Scientist: The target is the sensory rhodopsin transducer from Thermotogales: MNGARKWFFPDGYIPNGKRGYLVSHESLCIMNTGDETAKIRITFLFEDSKPVVHEVEISPMKSLHLRLDKLGIPKCKPYSIMAESNVPVVMQLSRLDVGKNHYTLMTTIGYWEE

The starting binder is an antibody Fv: VH: QVQLQESGPGLVKPSETLSLTCTVSGFSVTSYVLHWVRQAPGKGLEWLGVIFLLLTTNYNTPFTSRLTISVDTSKNQFSLKLSSVTAADTAVYYCARLDKSSLLHWGQGTLVTVSS VL: EIVLTQSPDFQSVTPKEKVTITCRASQSESNSLHWYQQKPDQSPKLLIKHASTLLSGIPSRFSGSGSGTDFTLTINSLEAEDAATYYCQQWKGMKLTFGQGTKLEIK

Backbone model:
């Protein structure tokens, strides 16, 4: 049994810069090593607006790299992520932040609870 | 070991609020996704709604304006409130625990009759 | 939204016959289909999970098959105690869906 059912990422942010063909973005990366489909409810928490919920599924022994910039999440606006899954999964958040004078890639494993 | 038990009044007057409680044992209400399902006499199973681990909810479309599902962690219980009931809400009400994607553990059910 | 359509709605059957109940899902992407038995005045009982996995304690005359949109529950050599209503169920999009049910009666 690998991973957890509850996941938290306090620092989410979608930058809007470009550098050549590279476009700034943020991805929530999820893997399902179990034998059942993971059914995941993802809640985005904002400083000044109501939460937004998205739902995704991941087949057994599959990976999902969810581009948060493609879900209608506002760019350049801080958020946090809380997520839950019916079965244990592993989650990681990655951000590419590029512009004229910078090129930054960061990634973090999530905080988890059973 | 794992048990769920519905409780509440068996008779509710039309237009009032139906209120039921599911008391669970052998697990914590905050550790599992929990459902309410009902069945009118002689009819099929009807899913009402769910409360998730992080206490957000999702309700079946016909019930979104009338249904509230909540948790009392101190009593290890979760509850259903259905407002503005009519005779069409007469049913056996079940609480159930989701085990991955299926409902393995059910309460015994409680009949609620909506009548004057 | 997923709709689960069972067939038949009702069937009167003779003991020891083979019975097949079908469940058709409106969306083919889900294979998390489960089967329940409900006897009169009882809670539903999970029989088969993931289309074909028989739960512990369920008689081997019960079996399930199918994938995609078409699923079947088979009872080989029906017994009188199998008189019940049978439901298929899926959970997708954080919603839970039951089929309308198939009632079996023994002649």
């Amino acid at each position: 049994m690998n991973g957890a059912r509850k996941w938290f990422f306090p620092d989410g942010y979608i930058p809007n810069g470009k550098r050549g063909y590279l476009v700034s973005h943020e991805s929530l990366c999820i893997m399902n090593t179990g034998d059942e489909t993971a059914k995941i409810r993802i809640t985005f928490l904002f400083e000044d607006s109501k939460p937004v919920v998205h739902e995704v599924e991941i087949s057994p022994m599959k990976s999902l790299h969810l581009r948060l910039d493609k879900l209608g999440i506002p760019k350049c606006k801080p958020y946090s992520i809380m997520a839950e899954s019916n079965v244990p999964v592993v989650m990681q958040l990655s951000r590419l932040d590029v512009g004229k004078n910078h090129y930054t890639l960061m990634t973090t494993i999530g905080y988890w609870e059973e | 070991q794992v048990q769920l038990q519905e409780s509440g009044p068996g008779l509710v007057k039309p237009s009032e609020t139906l209120s039921l409680t599911c008391t669970v044992s052998g697990f914590s209400v905050t550790s599992y996704v929990l459902h309410w399902v009902r069945q009118a006499p002689g009819k099929g199973l009807e899913w009402l709604g769910v409360i998730f681990l992080l206490l957000t909810t999702n309700y079946n479309t016909p019930f979104t304006s009338r249904l509230t599902i909540s948790v009392d962690t101190s009593k290890n219980q979760f509850s259903l409130k259905l407002s503005s009931v009519t005779a069409a809400d007469t049913a056996v009400y079940y609480c159930a625990r989701l085990d991955k994607s299926s409902l393995l553990h059910w309460g015994q059910g409680t009949l609620v009759t909506v009548s004057s | 939204e997923i709709v689960l359509t069972q067939s038949p709605d009702f069937q009167s059957v003779t003991p020891k016959e083979k019975v097949t109940i079908t469940c058709r899902a409106s969306q083919s992407e889900s294979n998390s289909l489960h089967w329940y038995q409900q006897k009169p005045d009882q809670s539903p009982k999970l029989l088969i999970k993931h289309a074909s996995t028989l739960l512990s304690g369920i008689p081997s005359r019960f079996s399930g098959s199918g994938s995609g949109t078409d699923f079947t529950l088979t009872i080989n050599s029906l017994e009188a105690e199998d008189a019940a209503t049978y439901y298929c169920q899926q959970w997708k999009g954080m919603k839970l869906t039951f089929g309308q049910g198939t009632k079996l009666e023994i002649k």

How does it sit on the target?

Colleague: The structures and changes in binding are all computed, with no measurement to confirm them. H: and L: mark the heavy and light chains, target residues have no prefix, and numbering is sequential along each chain.

CDR-H2 lies against strands bearing Lys6, Phe8, Arg41, Met82 and Glu84. CDR-H3 meets the loop residues Glu36, Asn86 and Val87, while CDR-L3 covers Lys39 through Arg41 and reaches Glu55 and Glu57. Each trial builds on the best design so far, the reference, and is compared with it.

Scientist: What does H:V33F do?

Colleague: H:Val33, in CDR-H1, only grazes Glu84. The variant ranks far worse and has no reliable pose. The ring may not fit in these surroundings.

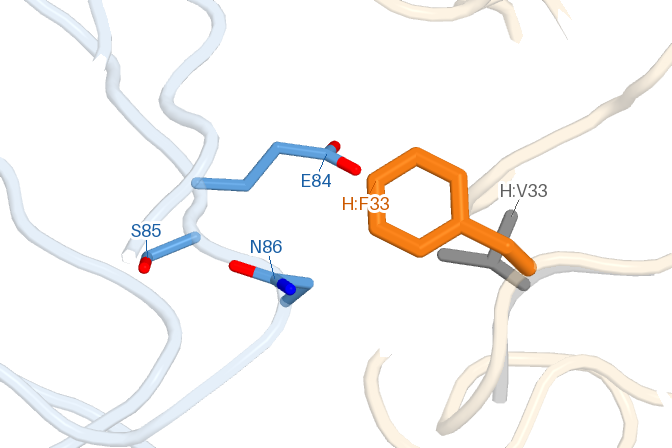
H:V33F is overlaid on the reference pose near Glu84, Ser85 and Asn86, with the old side chain gray, the new one orange and target residues blue. These views use one predicted model apiece and draw its polar contacts as dashes; the discussion ignores those that don't recur across predictions.

Scientist: And H:L53A?

Colleague: H:Leu53, in CDR-H2, rests against Arg5, Lys6 and Glu84, with a backbone hydrogen bond to Glu84. Computed binding goes down. The new contacts are uncertain, but alanine probably offers too little packing surface.

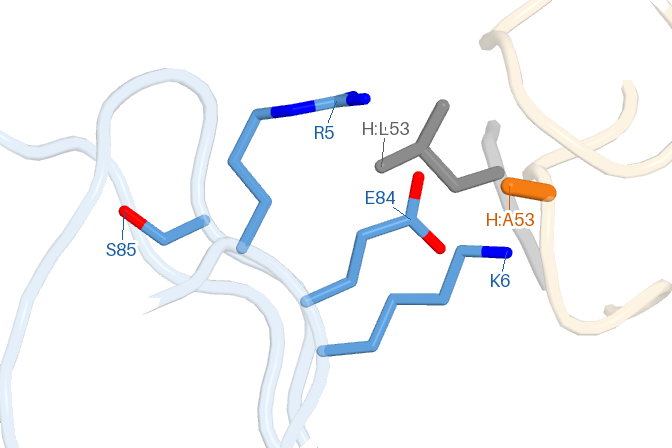
H:L53A is shown with Arg5, Lys6 and Glu84.

Scientist: What about H:N58Y with H:S101Q?

Colleague: H:Asn58 in CDR-H2 brushes Arg41, and H:Ser101 in CDR-H3 brushes Glu36 and Asn86. Predicted affinity decreases sharply. No dependable pose emerges, though either larger side chain could crowd the interface.

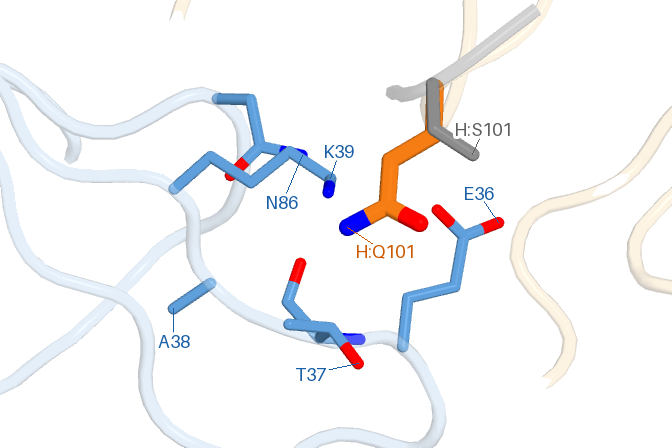
H:S101Q is overlaid on the reference pose near Glu36, Lys39 and Asn86.

Scientist: How does H:L53Y fare with H:S101D?

Colleague: The leucine lies along Arg5, Lys6 and Glu84, and the serine skims Glu36 and Asn86. The pair is predicted to be strongly deleterious. Without a trustworthy structure, tyrosine's bulk and repulsion between aspartate and Glu36 are only possibilities.

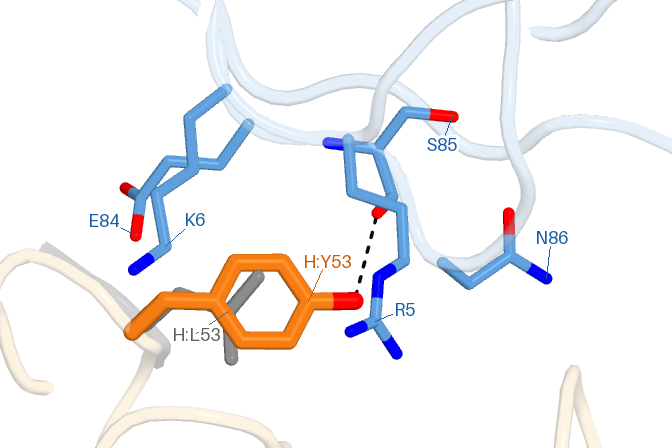
H:L53Y appears beside Arg5, Lys6 and Glu84.

Scientist: What happens with H:F52R?

Colleague: H:Phe52, in CDR-H2, presses against Arg41 and Glu84. Computed binding goes down steeply, and the pose is unresolved. Arginine might pair with Glu84, but it also brings positive charge toward Arg41, which may be the larger effect.

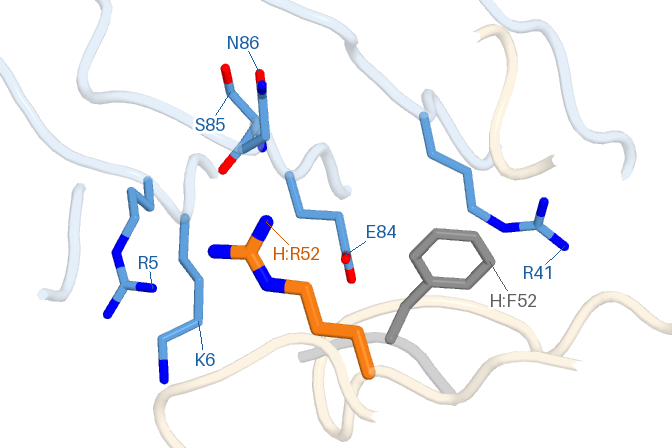
H:F52R is overlaid on the reference pose near Arg41 and Glu84.

Scientist: And H:L53I with L:S32I?

Colleague: H:Leu53 contacts Arg5, Lys6 and Glu84, while L:Ser32 in CDR-L1 just reaches Lys39. This trial ranks far worse. There are no reliable contacts to explain why.

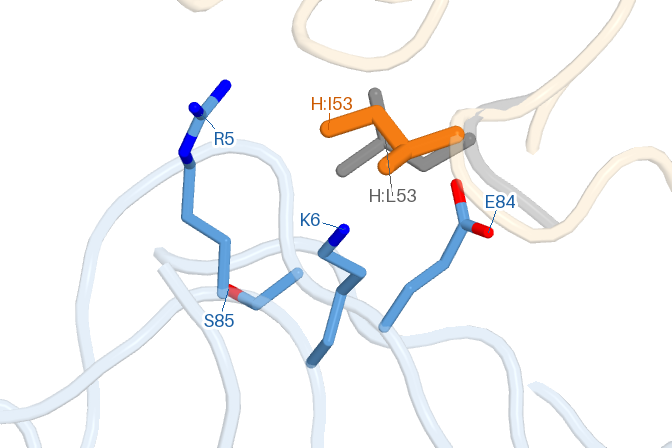
H:L53I is shown with Arg5, Lys6 and Glu84.

Scientist: Suppose H:L53I comes with L:G93E instead?

Colleague: That replaces the same leucine and L:Gly93, a CDR-L3 residue lightly touching Glu55 and Glu57. The combination is predicted to be neutral, so the start remains the reference. H:Ile53 keeps the Lys6 packing and the backbone bond to Glu84, L:Glu93 makes only glancing contact, and L:Trp91 loses its packing against Asn86. Isoleucine seems tolerable here, which casts suspicion on L:S32I in the previous trial.

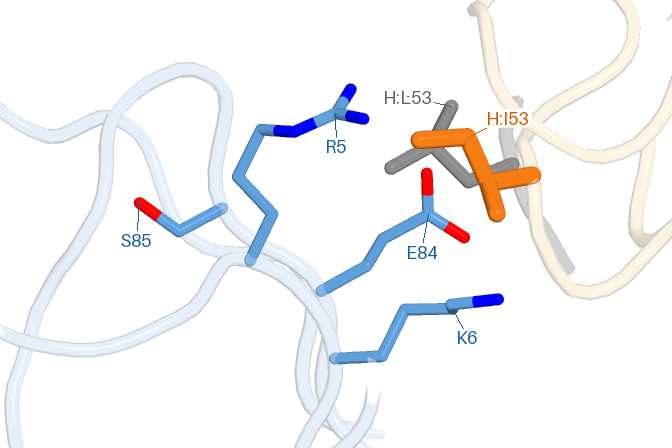
H:L53I appears among Arg5, Lys6, Glu84 and Ser85.

Scientist: What about H:F52D with L:K92D?

Colleague: H:Phe52 rests on Arg41 and Glu84, and L:Lys92 in CDR-L3 forms a salt bridge with Glu57. The variant greatly underperforms in silico. Its placement is uncertain, but each aspartate would plausibly face a glutamate, trading a favorable contact for repulsion.

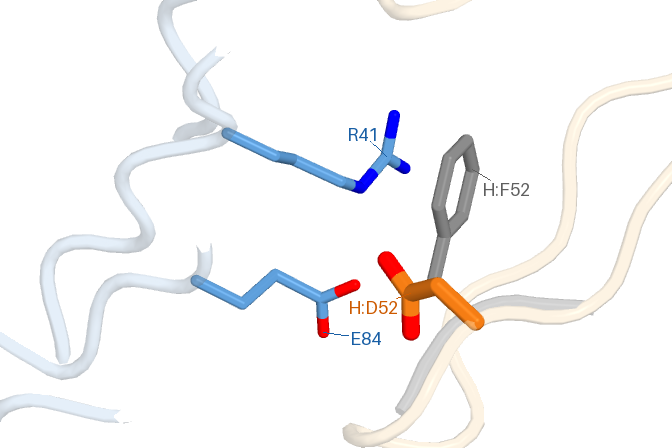
H:F52D is overlaid on the reference pose beside Arg41 and Glu84.

Scientist: And H:L55G with L:G93S?

Colleague: H:Leu55 in CDR-H2 has no stable target contact, and L:Gly93 grazes Glu55 and Glu57. Predicted affinity increases, making this the reference. L:Ser93 gains a backbone hydrogen bond to Glu57, and H:Gly55 brushes Glu84. H:Thr56 now hydrogen-bonds to Glu84 and packs against it in place of H:Leu53, while H:Val33 meets Asn86. Glycine may let the loop settle differently, though either change could be responsible.

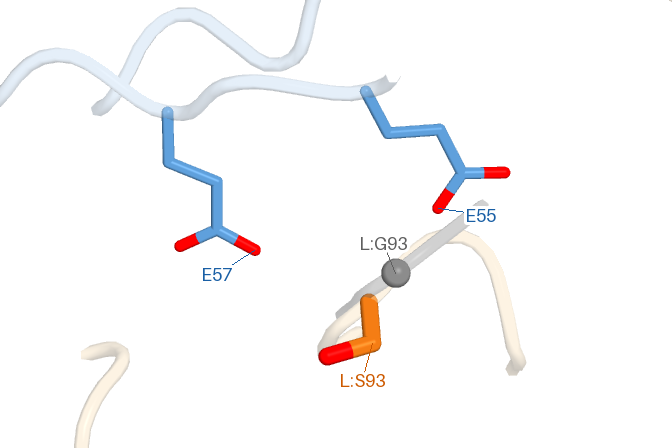
L:G93S is shown with Glu55 and Glu57.

Scientist: What does H:L54G do?

Colleague: H:Leu54, in CDR-H2, nestles among Lys6, Phe8, Met82 and Glu84, with a backbone bond to Glu84. The change is predicted to be highly deleterious. No convincing pose remains, presumably because glycine leaves that largely hydrophobic patch unfilled.

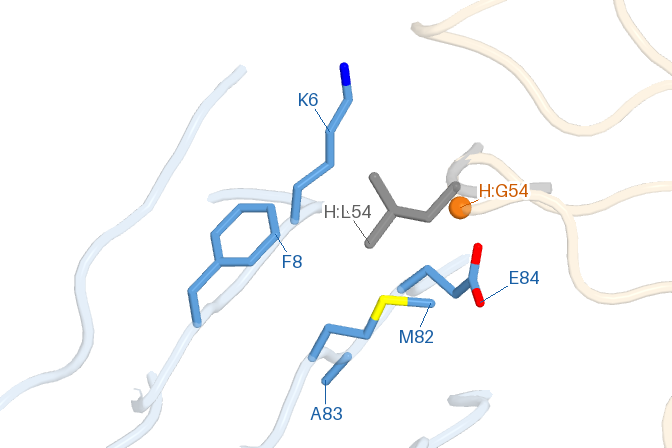
H:L54G is overlaid on the reference pose near Lys6, Phe8, Met82 and Glu84.

Scientist: How does H:V33F fare on this reference?

Colleague: H:Val33 now sits against Asn86. Computed binding goes up, and the change is kept. The ring spans Glu84, Ser85 and Asn86. Packing on Glu84 returns from H:Thr56 to H:Leu53, and L:Ser93 loses its Glu57 bond. Since this same change ranks far worse on the start, H:L55G, L:G93S or both apparently help accommodate the ring.

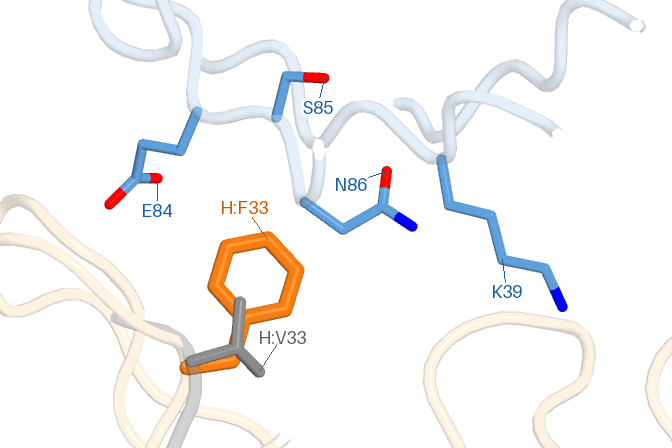
H:V33F appears beside Glu84, Ser85 and Asn86.

Scientist: And H:L98I with H:S101T?

Colleague: In CDR-H3, H:Leu98 skims Asn86, and H:Ser101 now hydrogen-bonds to Glu36. The pair ranks worse. H:Ile98 has no lasting contact, and H:Thr101 leans on Lys39 instead. Losing the Glu36 bond may be the cost.

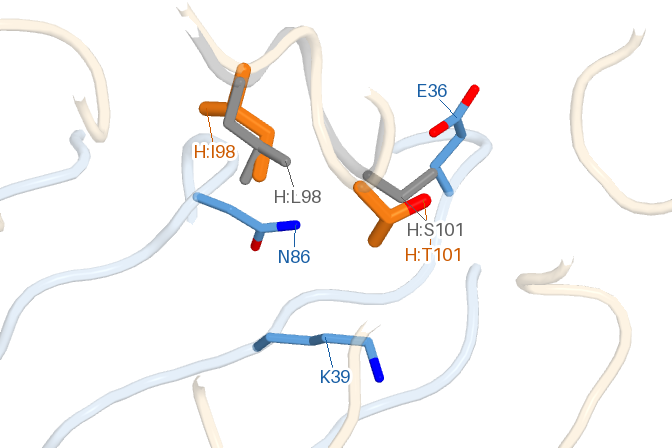
H:S101T and H:L98I are shown with Glu36, Lys39 and Asn86.

Scientist: What about H:T30S with H:L54S?

Colleague: H:Thr30 in CDR-H1 makes backbone and side-chain hydrogen bonds to Lys6, and H:Leu54 covers Lys6, Phe8, Met82 and Glu84. There is a large decrease in predicted affinity. H:Ser30 retains only the backbone bond. H:Ser54 adds a hydrogen bond to Glu84 but packs only against Met82. The bonds from H:Thr56 to Glu84 and H:Thr57 to Arg41 also disappear. Lost hydrophobic packing would fit the H:L54G result, although H:T30S may contribute.

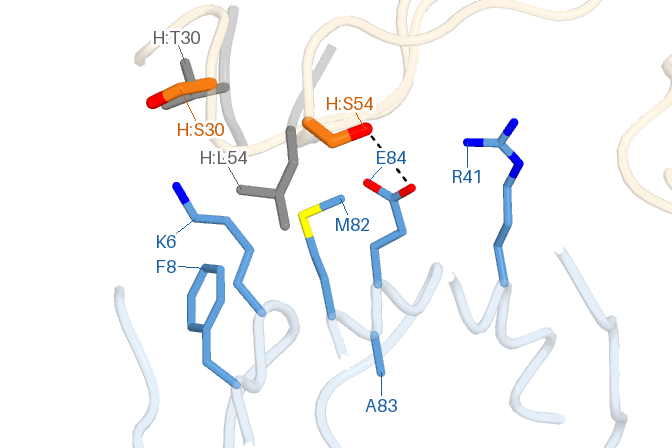
H:L54S and H:T30S appear with Lys6, Phe8, Met82 and Glu84.

Scientist: What happens with H:F52W?

Colleague: Here H:Phe52 lies against Arg41. The variant ranks about the same, so the reference stands. Tryptophan also reaches Lys39, Ile40 and Glu84, and L:Ser93 regains its Glu57 bond, but H:Phe33 and H:Leu53 stop packing against Glu84. The gains and losses may cancel.

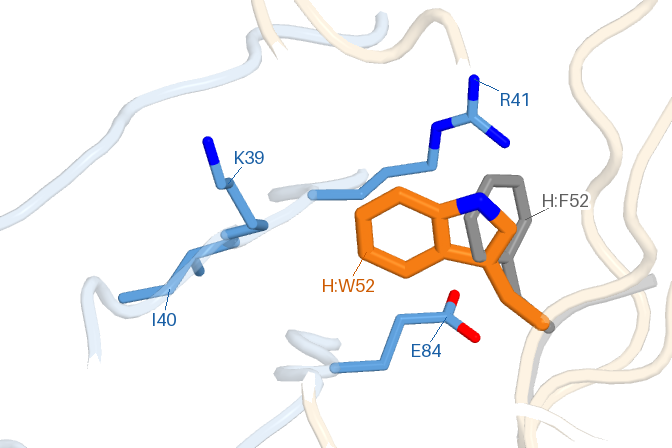
H:F52W is shown with Lys39, Ile40, Arg41 and Glu84.

Scientist: And H:T30E with H:K100Y?

Colleague: H:Thr30 bonds to Lys6. H:Lys100 in CDR-H3 has a salt bridge with Asp35, packing against Glu36 and Val87, and a backbone bond to Asn86. In silico, the pair underperforms by a wide margin and cannot be placed reliably. Removing a positive charge beside an acidic loop is a plausible cause, but the effects are not separated.

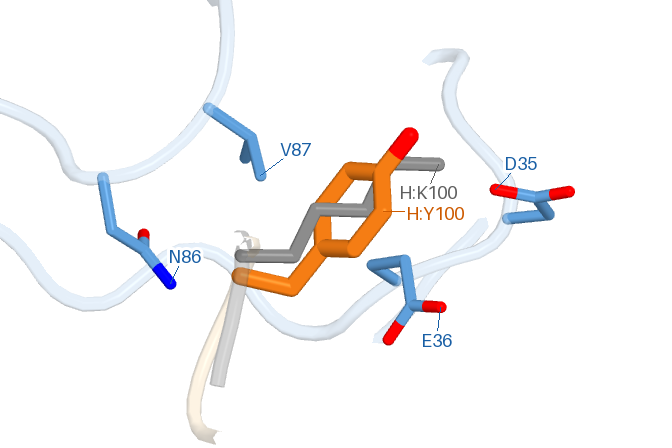
H:K100Y appears with Asp35, Glu36, Asn86 and Val87.

Scientist: How does H:Y32H fare with L:W91D?

Colleague: H:Tyr32 in CDR-H1 grazes Arg5, while L:Trp91 in CDR-L3 rests on Lys39 and makes a backbone bond to it. The pair is predicted to be beneficial and joins the reference. H:His32 has no persistent contact, and L:Asp91 forms a salt bridge with Lys39. Charge pairing may suit that lysine better than a ring does, though neither change is tested alone.

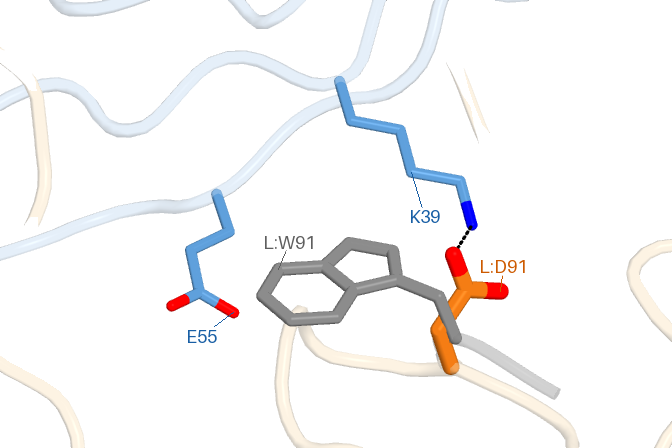
L:W91D is shown with Lys39 and Glu55.

Scientist: What about H:F52L with H:N58D?

Colleague: H:Phe52 contacts Arg41 and Glu84, and H:Asn58 now hydrogen-bonds to Arg41 and Glu55. The variant ranks better, and both changes are kept. Leucine preserves the packing, while H:Asp58 forms a salt bridge with Arg41 but sits near the like-charged Glu55. H:Thr56 packs against Glu84 in place of H:Phe33, L:Ser93 bonds to Glu55, and L:Ser32 loses a bond to Lys39. The salt bridge may outweigh the repulsion, but leucine could also help.

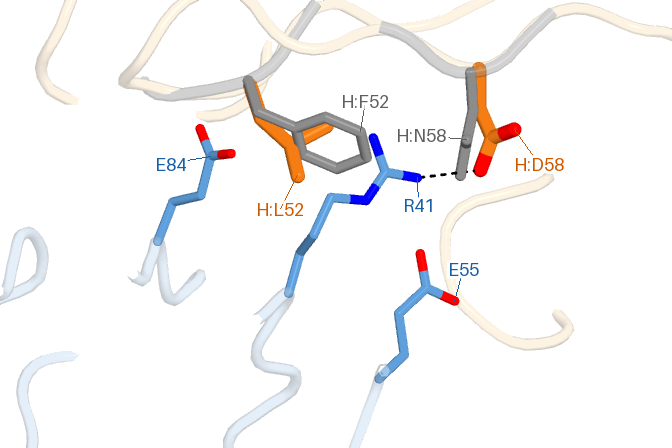
H:F52L and H:N58D appear with Arg41, Glu55 and Glu84.

Scientist: Which design is best overall?

Colleague: That one, carrying H:Y32H, H:V33F, H:F52L, H:L55G, H:N58D, L:W91D and L:G93S. It ranks far better than the start, and its interface is confidently predicted.

Its sequence is: VH: QVQLQESGPGLVKPSETLSLTCTVSGFSVTSHFLHWVRQAPGKGLEWLGVILLLGTTDYNTPFTSRLTISVDTSKNQFSLKLSSVTAADTAVYYCARLDKSSLLHWGQGTLVTVSS VL: EIVLTQSPDFQSVTPKEKVTITCRASQSESNSLHWYQQKPDQSPKLLIKHASTLLSGIPSRFSGSGSGTDFTLTINSLEAEDAATYYCQQDKSMKLTFGQGTKLEIK

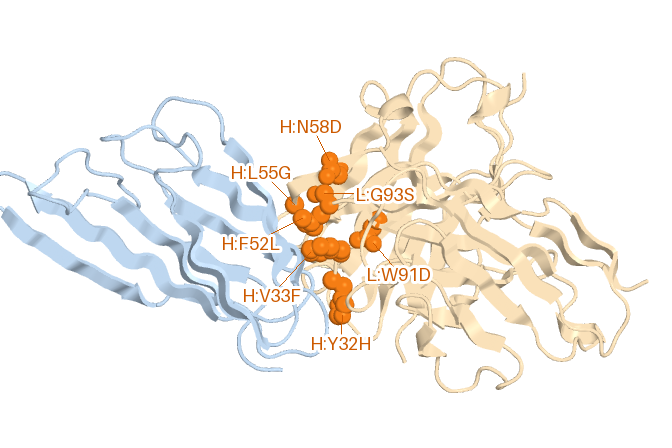
The final complex shows the target in pale blue and the binder in pale orange, with side chains that differ from the start as orange spheres.

Scientist: So what does this target want from a binder?

Colleague: The predictions favor a hydrophobic CDR-H2: leucine at H:54 over Phe8 and Met82, a leucine-sized side chain at H:53, and leucine or an aromatic at H:52 against Arg41. Phenylalanine at H:33 helps, but only in the background containing H:Gly55 and L:Ser93.

Around that core, they favor complementary charges, with H:Asp58 facing Arg41, L:Asp91 facing Lys39 and H:Lys100 facing Asp35, plus hydrogen bonds from H:Thr30 to Lys6 and H:Ser101 to Glu36. Those preferences come from paired changes and are less certain. The predictions argue against shrinking H:53 or H:54, putting a charge at H:52 and, more tentatively, enlarging H:Ser101.